Fitting an antibody to a charged face of acylphosphatase

The surface of acylphosphatase mixes acidic and basic side chains with hydrophobic ones. A binder covering such a surface must compensate the charges it strips of water without crowding like charges together.

The target sequence was: MGLKRIEIVVRGRVQGVYFRASAQREARQHGLTGWVKNRPDGSVEMVVEGEEDAVKDFLAWAQTGPSTARVEKVETRWRSYTGEFTDFRIAQTH

The starting antibody Fv was: VH: EVKLQESGGGLVQPGGSLKLSCATSGFTFSNFDMYWVRQTPEKRLEWVAYINKNGNKTYYPDTVKGRFTISRDNAKNTLYLQMSRLKSEDTAMYYCARGRYRRILDYWGQGTTVTVSS VL: DIVLTQSPSSLSASLGDTITITCHASQNIDDLLSWYQQKPGNIPKLLIYKASTLRTGVPSRFSGSGSGTGFTLTISSLQPEDIATYYCQQGLLLPLTFGGGTKLEIK

Predicted starting complex, target first:
């Protein structure tokens, strides 16, 4: 097993429901790095890197999110691991 | 021994309602996400409902969303599927299935038949 | 939605043959593919998970391979009890989706 990078976009009732804080906690618990941010269109975007099984575990969580969220759609794209991150941060919306 | 047993199927007219039950034993029910999957007369398998282990997250495909409700009673080790506004397309064998990590369905029940016809 | 396309839809083979069933995913699902066997008149049973891991008790003549979008189930030394319909299933995303099935018959 190796290191993976995934881009995730979740849509639904996902902003203003503690999604970003919950994602940061989940990612850190799995030893994952990257970031999470709100998009202007109401979605939440994430870039996640780390050990293959941990990334897949995080994706499974992200499809349901915290109890306050209602995830309606998830988009994913696998990418090459970069190692560019040292922590998992809540990033600024542009 | 892990056992799953559905009940509550039958013949129903279009627009009708039916509630399926899935009795479970041989494992700690409250530790597992649960699924309903149906098999059409053409033998195609379709997922129809998901519920997480503590019952606070549910998801459905668009084909049944708003008409079907999955629920669970962890004290009774029982999974339910409430079906409303039934259509002929809902005719199928309905299975409950135990979910493993990464959405693996490792045990399936015996199934209960739902037939929707006038 | 992730579409799984199985081929062939049906297959007739002789005892002792080696046969191959394929499953193509419409997007990269890594190794999150399971195979199920449904014998005539019976319920589906998990055969392989994580693309290539045999469930305990599955005969070693069954094997799975692949990752990403292309997956293969291989049955060697075909036996009479292998008469079944085989389904692939992806576990990456909801909605959970299945292949259309491959019906295997012994001629």
């Amino acid at each position: 097993m190796g290191l993976k990078r995934i881009e995730i976009v979740v849509r639904g009732r996902v902003q203003g429901v503690y999604f970003r804080a919950s994602a940061q906690r989940e990612a850190r618990q799995h030893g994952l790095t990257g970031w999470v941010k709100n998009r202007p269109d109401g979605s939440v975007e994430m870039v996640v890197e780390g050990e293959e099984d941990a990334v897949k575990d995080f994706l499974a969580w992200a499809q349901t999110g915290p109890s306050t969220a209602r995830v309606e759609k998830v988009e994913t794209r696998w990418r090459s691991y970069t190692g560019e991150f040292t922590d998992f941060r809540i990033a600024q919306t542009h | 021994e892990v056992k799953l047993q559905e009940s509550g199927g039958g013949l129903v007219q279009p627009g009708g309602s039916l509630k399926l039950s899935c009795a479970t034993s041989g494992f700690t029910f409250s530790n597992f996400d649960m699924y309903w999957v149906r098999q059409t007369p053409e033998k195609r398998l379709e997922w129809v409902a998901y519920i997480n282990k503590n019952g606070n997250k549910t998801y459905y495909p668009d084909t049944v969303k708003g008409r079907f409700t999955i629920s669970r009673d962890n004290a009774k080790n029982t999974l339910y599927l409430q079906m409303s506004r039934l259509k002929s397309e809902d005719t199928a064998m309905y299975y409950c299935a135990r979910g493993r990590y990464r959405r693996i369905l490792d045990y399936w029940g015996q199934g209960t038949t739902v037939t929707v016809s006038s | 939605d992730i579409v799984l396309t199985q081929s062939p839809s049906s297959l007739s083979a002789s005892l002792g043959d080696t046969i191959t069933i394929t499953c193509h995913a419409s997007q990269n699902i890594d190794d999150l593919l399971s195979w199920y066997q449904q014998k005539p008149g019976n319920i589906p049973k998990l055969l392989i998970y994580k693309a290539s891991t045999l469930r305990t008790g599955v005969p070693s003549r069954f094997s799975g391979s692949g990752s990403g979008t292309g997956f293969t189930l291989t049955i060697s030394s075909l036996q009479p009890e292998d008469i079944a319909t085989y389904y692939c299933q992806q576990g990456l995303l909801l909605p959970l989706t299945f292949g259309g099935g491959t019906k295997l018959e012994i001629k």

Every structure and binding outcome here was computed, and none was measured. Binder residues are marked HC (heavy chain) or LC (light chain), numbered sequentially along each chain, and unmarked residues belong to the target.

The first design combined HC K57H with LC N28L, which probably impaired recognition, per the model. Neither it nor the starting antibody had a reliable placement on the target, so no contacts could explain the difference.

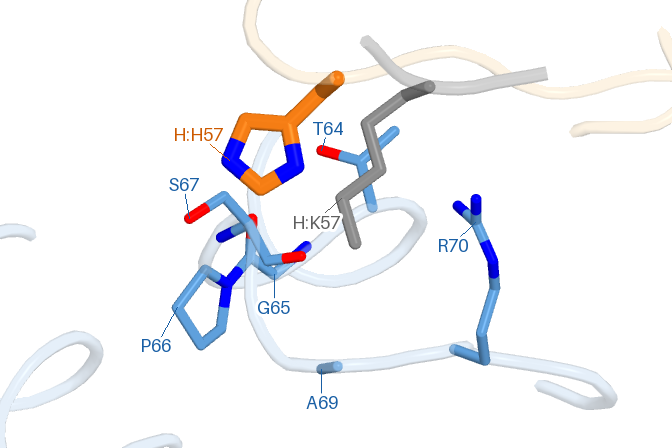
HC K57H near target T64, P66 and R70, with the old side chain gray, the new one orange and target residues blue. These views use one predicted model apiece and draw its polar contacts as dashes; a bond that most other predictions lack is treated as absent in the text.

Benchmarked against the start, HC R102Y and R103Y with LC L93N ranked lower for predicted binding. Two positive charges left CDR-H3, and the binding mode stayed unresolved.

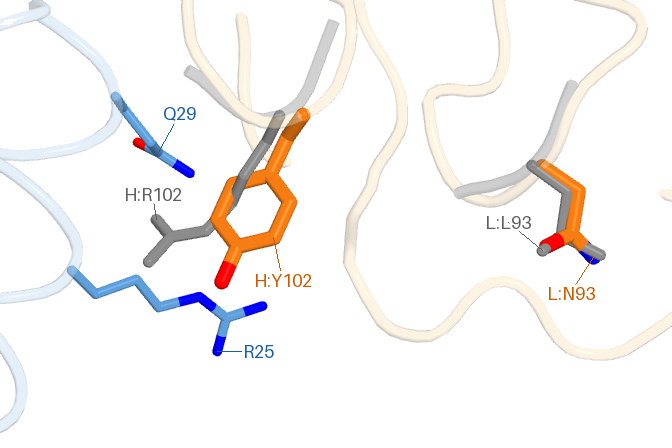
HC R102Y and LC L93N near target R25 and Q29, with the old binder laid onto the new pose.

HC K57N with LC L93P left the antibody a weaker predicted binder. Proline restricts a loop's backbone, but without a credible complex the cause was unclear.

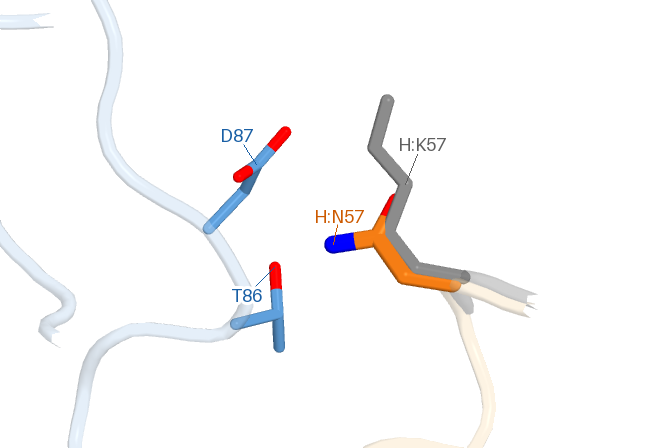
HC K57N near target T86 and D87, with the old binder superimposed on the new pose.

According to the prediction, HC R102K with LC L94D bound worse than the start. CDR-H3 kept its charge and CDR-L3 gained an acid, and docking remained uncertain.

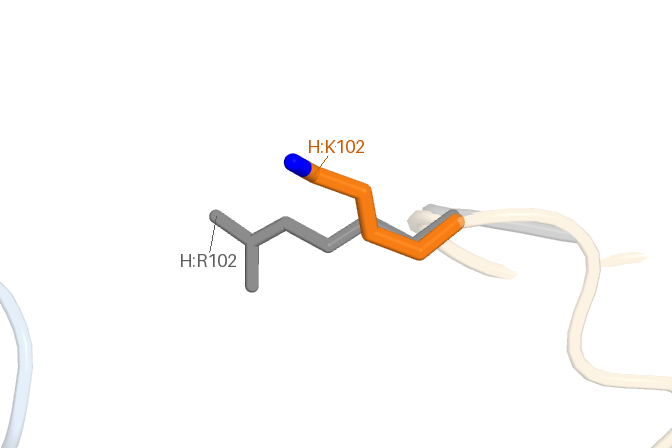
HC R102K, with the old binder laid onto the new pose and no target residue close enough to draw.

HC R102Y with LC L94F was expected to associate less readily. The two aromatic rings brought no defined interface, and the start remained the best design so far.

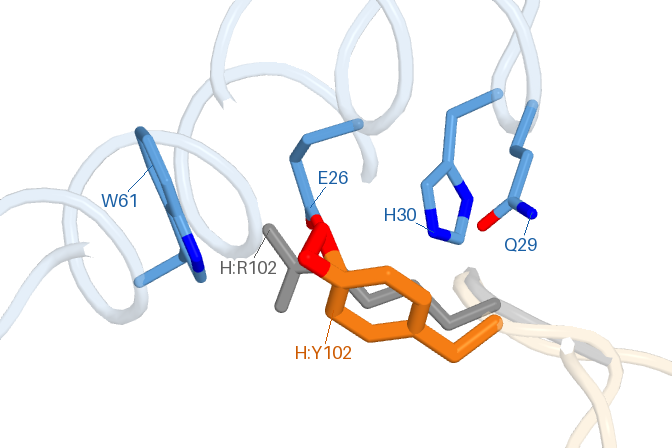
HC R102Y near target E26, Q29, H30 and W61, with the old binder superimposed on the new pose.

Per the model, LC D30F with LC L32E greatly enhanced recognition, and both were carried forward. A well-defined complex appeared. LC F30 lay against K4, E52, K56 and W78, while LC E32 formed a salt bridge with the helical K56. The ring and the acid plausibly helped anchor CDR-L1, though their contributions could not be separated.

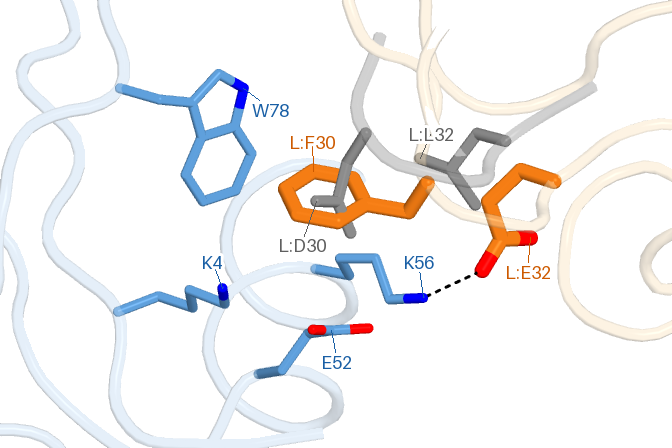
LC D30F and L32E with target K4, E52, K56 and W78.

Against this new best design, HC Y101N and R102W with LC F30Y ranked far lower for predicted binding, and the placement became unreliable. HC Y101 had hydrogen-bonded to D57, and HC R102 had formed salt bridges with D53 and D57. Tryptophan cannot balance those acids, a likely part of the loss.

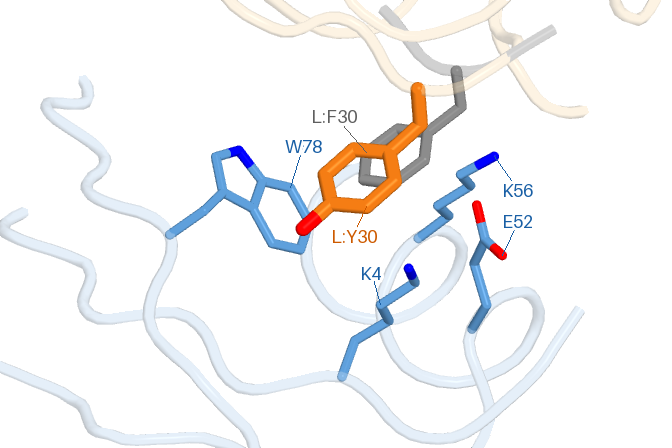
LC F30Y with target K4, E52, K56 and W78.

HC K57N with LC L93G made a much weaker predicted binder, with no settled orientation. HC K57 had hydrogen-bonded to T64 and the G65 backbone, and LC L93 had rested on L59. The shorter replacements may have reached neither site.

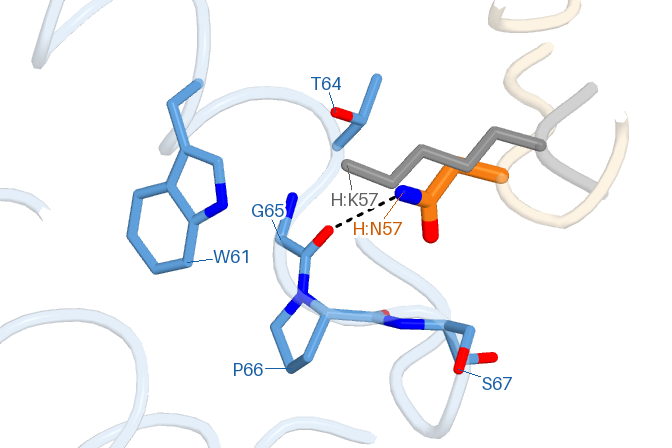
HC K57N with target W61, T64, G65, P66 and S67.

HC Y101G with LC L94F was predicted to bind worse than the best design so far. The glycine gave up the tyrosine's hold on D57, whereas LC F94 kept the backbone hydrogen bond to Q63. HC R103 gained contacts with A60 and Q63, but LC F30 lost K56.

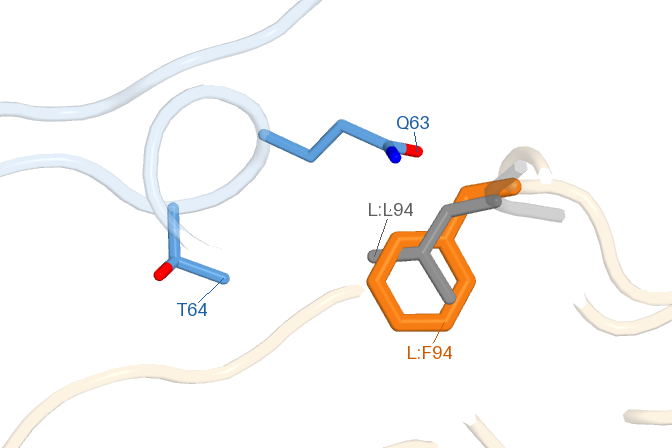
LC L94F with target Q63 and T64.

HC T58D with HC R103F was expected to associate more readily, and both were kept. Where the threonine had made no lasting contact, HC D58 formed a salt bridge with R70. HC F103 settled on A60, which the arginine had only grazed. An acid suits that basic partner and a ring suits alanine's methyl group, so either could have helped.

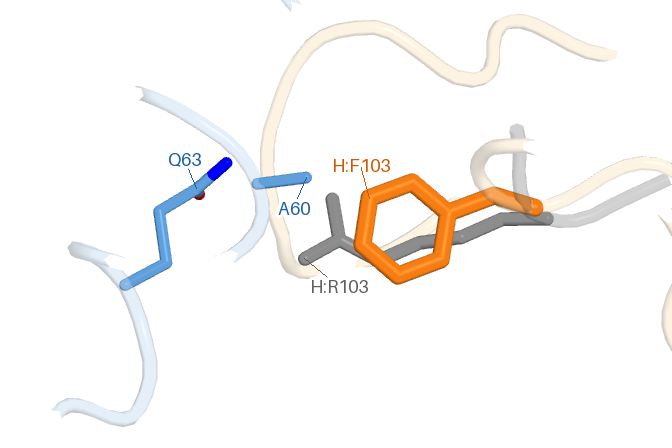
HC R103F with target A60 and Q63.

Per the model, HC G99A with LC F30D and E32F severely impaired recognition. HC G99 had made no steady contact, but the LC replacements removed both the ring against W78 and the acid paired with K56. No trustworthy complex remained to apportion the loss.

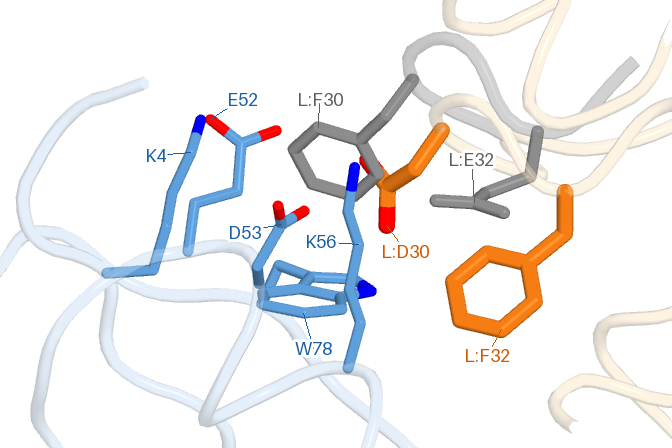
LC F30D and E32F with target K4, E52, D53, K56 and W78.

Benchmarked against the best design so far, HC Y59F with LC L92F ranked far lower for predicted binding. HC Y59 had lain against T64, while its replacement only brushed Q63, V71 and E72. LC F92 still met L59 and bonded to Q63 through its backbone, but exchanged K56 for W78.

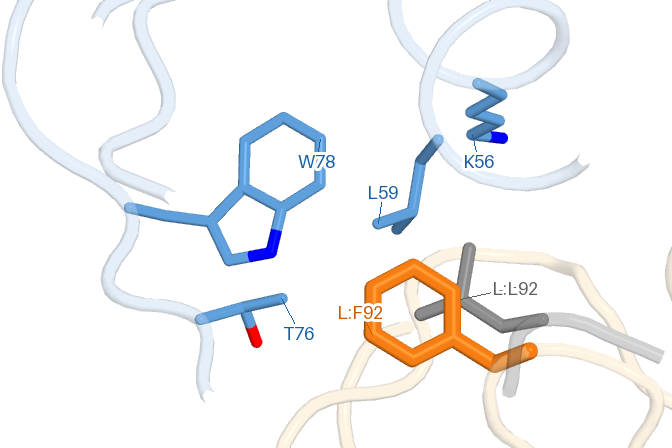
LC L92F with target K56, L59, T76 and W78.

HC Y50K with LC L92F also left a much weaker predicted binder. The lysine lost the tyrosine's faint contact with T64, LC F92 again missed K56, and HC F103 shifted from A60 to Q63. The shared phenylalanine may have been too bulky, although it was never tested alone.

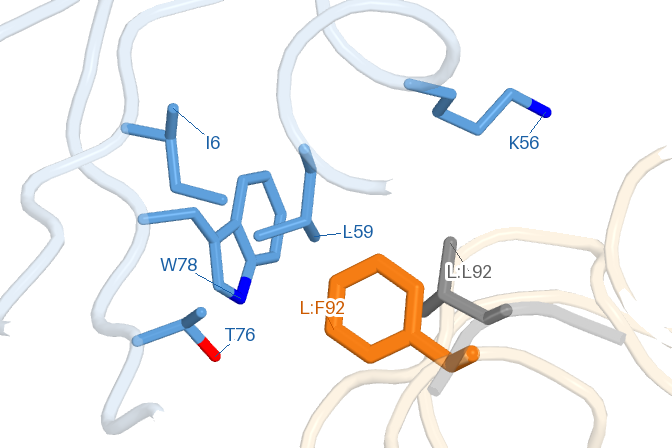
LC L92F with target I6, K56, L59, T76 and W78.

According to the prediction, HC D58I and R102Y with LC L94Y bound far worse, with no dependable placement. The HC replacements removed the charges that had paired with R70, D53 and D57, which probably mattered. LC L94 had contacted Q63.

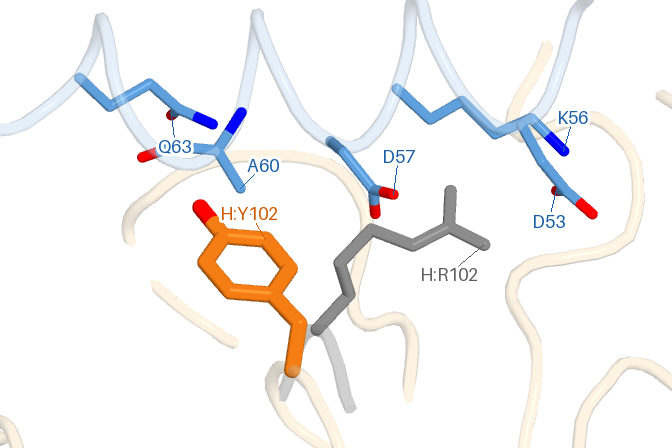
HC R102Y with target D53, K56, D57 and A60, the variant laid onto the earlier design's pose.

LC D31R with LC E32W was expected to associate far less readily. LC R31 gained salt bridges with E52 and D53, and LC W32 lay on D53 and K56. However, both original acids had paired with K56, and HC R102 now lost its bridge to D53. The new ion pairs apparently could not repay these losses.

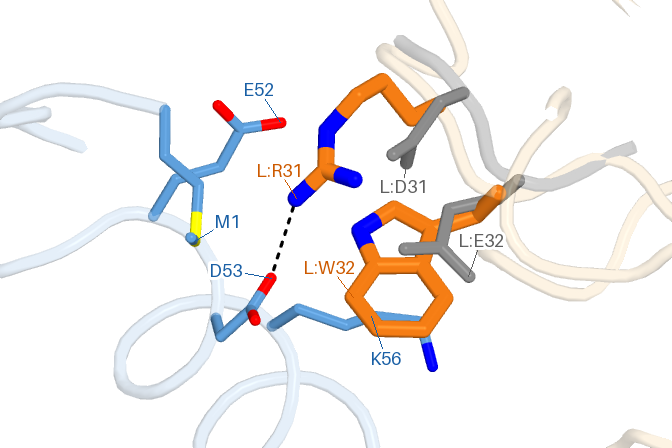
LC D31R and E32W with target M1, E52, D53 and K56.

Per the model, HC R102D with LC F30Y and L94Q sharply impaired recognition, leaving the complex undefined. An aspartate in place of the arginine would face D53 and D57 and presumably be repelled. The effects of the LC replacements, previously beside W78 and Q63, were unresolved.

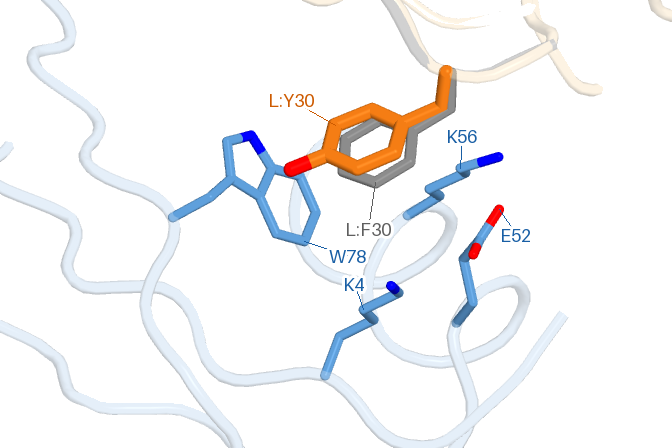
LC F30Y with target K4, E52, K56 and W78, the variant superimposed on the earlier design's pose.

HC I104V with LC F30D and D31N ranked higher for predicted binding and became the best design so far. HC position 104 had no steady contact before or after. LC D30 formed salt bridges with K4 and K56 and still touched W78, though it sat near E52. LC N31 hydrogen-bonded to E52 and K56, plausibly relieving the old aspartate's repulsion from E52. LC N28 also reached W78, and LC L93 reached V74 and T76. Unlike the earlier LC F30D design, this one retained LC E32.

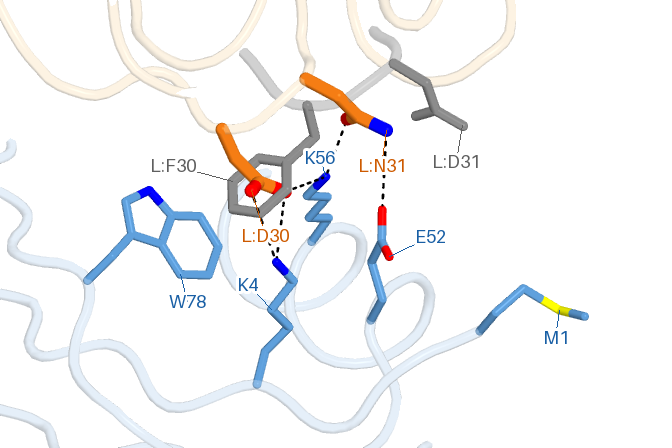
LC F30D and D31N with target M1, K4, E52, K56 and W78.

LC E32F with LC L94M made a much weaker predicted binder. LC F32 lay against K56 and W78 but could not replace the salt bridge, while LC M94 kept the backbone bond to Q63. LC D30 also loosened against K56, and LC L93 left L59. Every design that replaced LC E32 with an aromatic residue fell sharply, suggesting that its charge mattered.

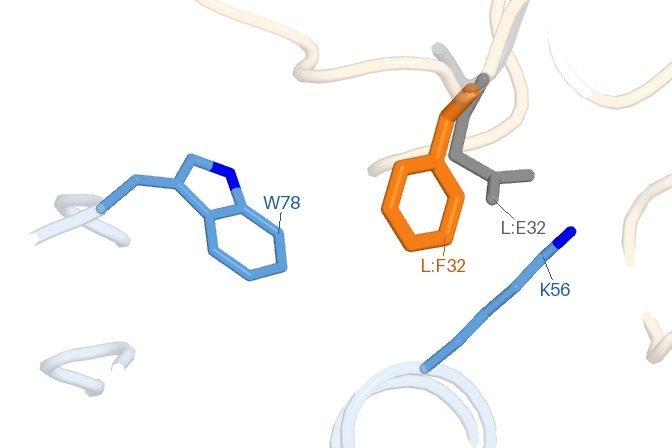
LC E32F with target K56 and W78.

The best design overall carried HC T58D, R103F and I104V with LC D31N and L32E, and LC position 30 had returned to aspartate. It was predicted to bind far better than the start, through a well-defined interface.

Its sequence was: VH: EVKLQESGGGLVQPGGSLKLSCATSGFTFSNFDMYWVRQTPEKRLEWVAYINKNGNKDYYPDTVKGRFTISRDNAKNTLYLQMSRLKSEDTAMYYCARGRYRFVLDYWGQGTTVTVSS VL: DIVLTQSPSSLSASLGDTITITCHASQNIDNELSWYQQKPGNIPKLLIYKASTLRTGVPSRFSGSGSGTGFTLTISSLQPEDIATYYCQQGLLLPLTFGGGTKLEIK

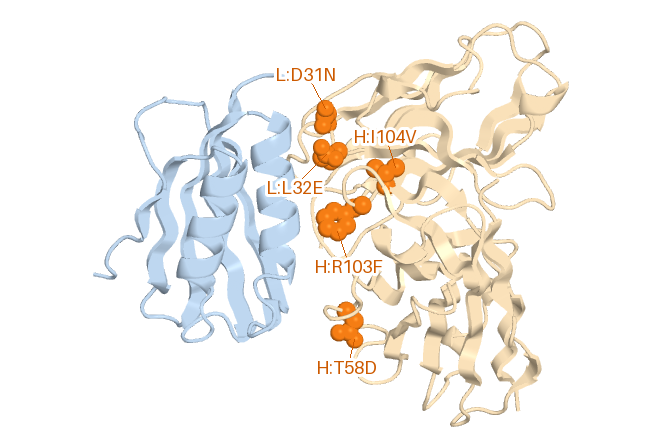
The final complex, with the target pale blue, the binder pale orange and side chains differing from the start as orange spheres.

The predictions favored matching this target charge by charge, although no replacement was tested alone. K56 and K4 were best met by acids at LC 32 and LC 30, with neutral LC N31 beside E52. D53 and D57 called for arginine at HC 102, with LC K50 also pairing with D53, and R70 suited aspartate at HC 58.

Around these ion pairs, the model favored leucines at LC 92 and 93 over L59, and phenylalanine at HC 103 over A60. HC K57 and Y59 supplied hydrogen bonds to the target backbone between Q63 and V71, while the backbones of LC 92 and 94 held Q63. The predictions argued against aromatics at LC 32 or LC 92, shortening HC K57, and giving up the positive charge at HC 102.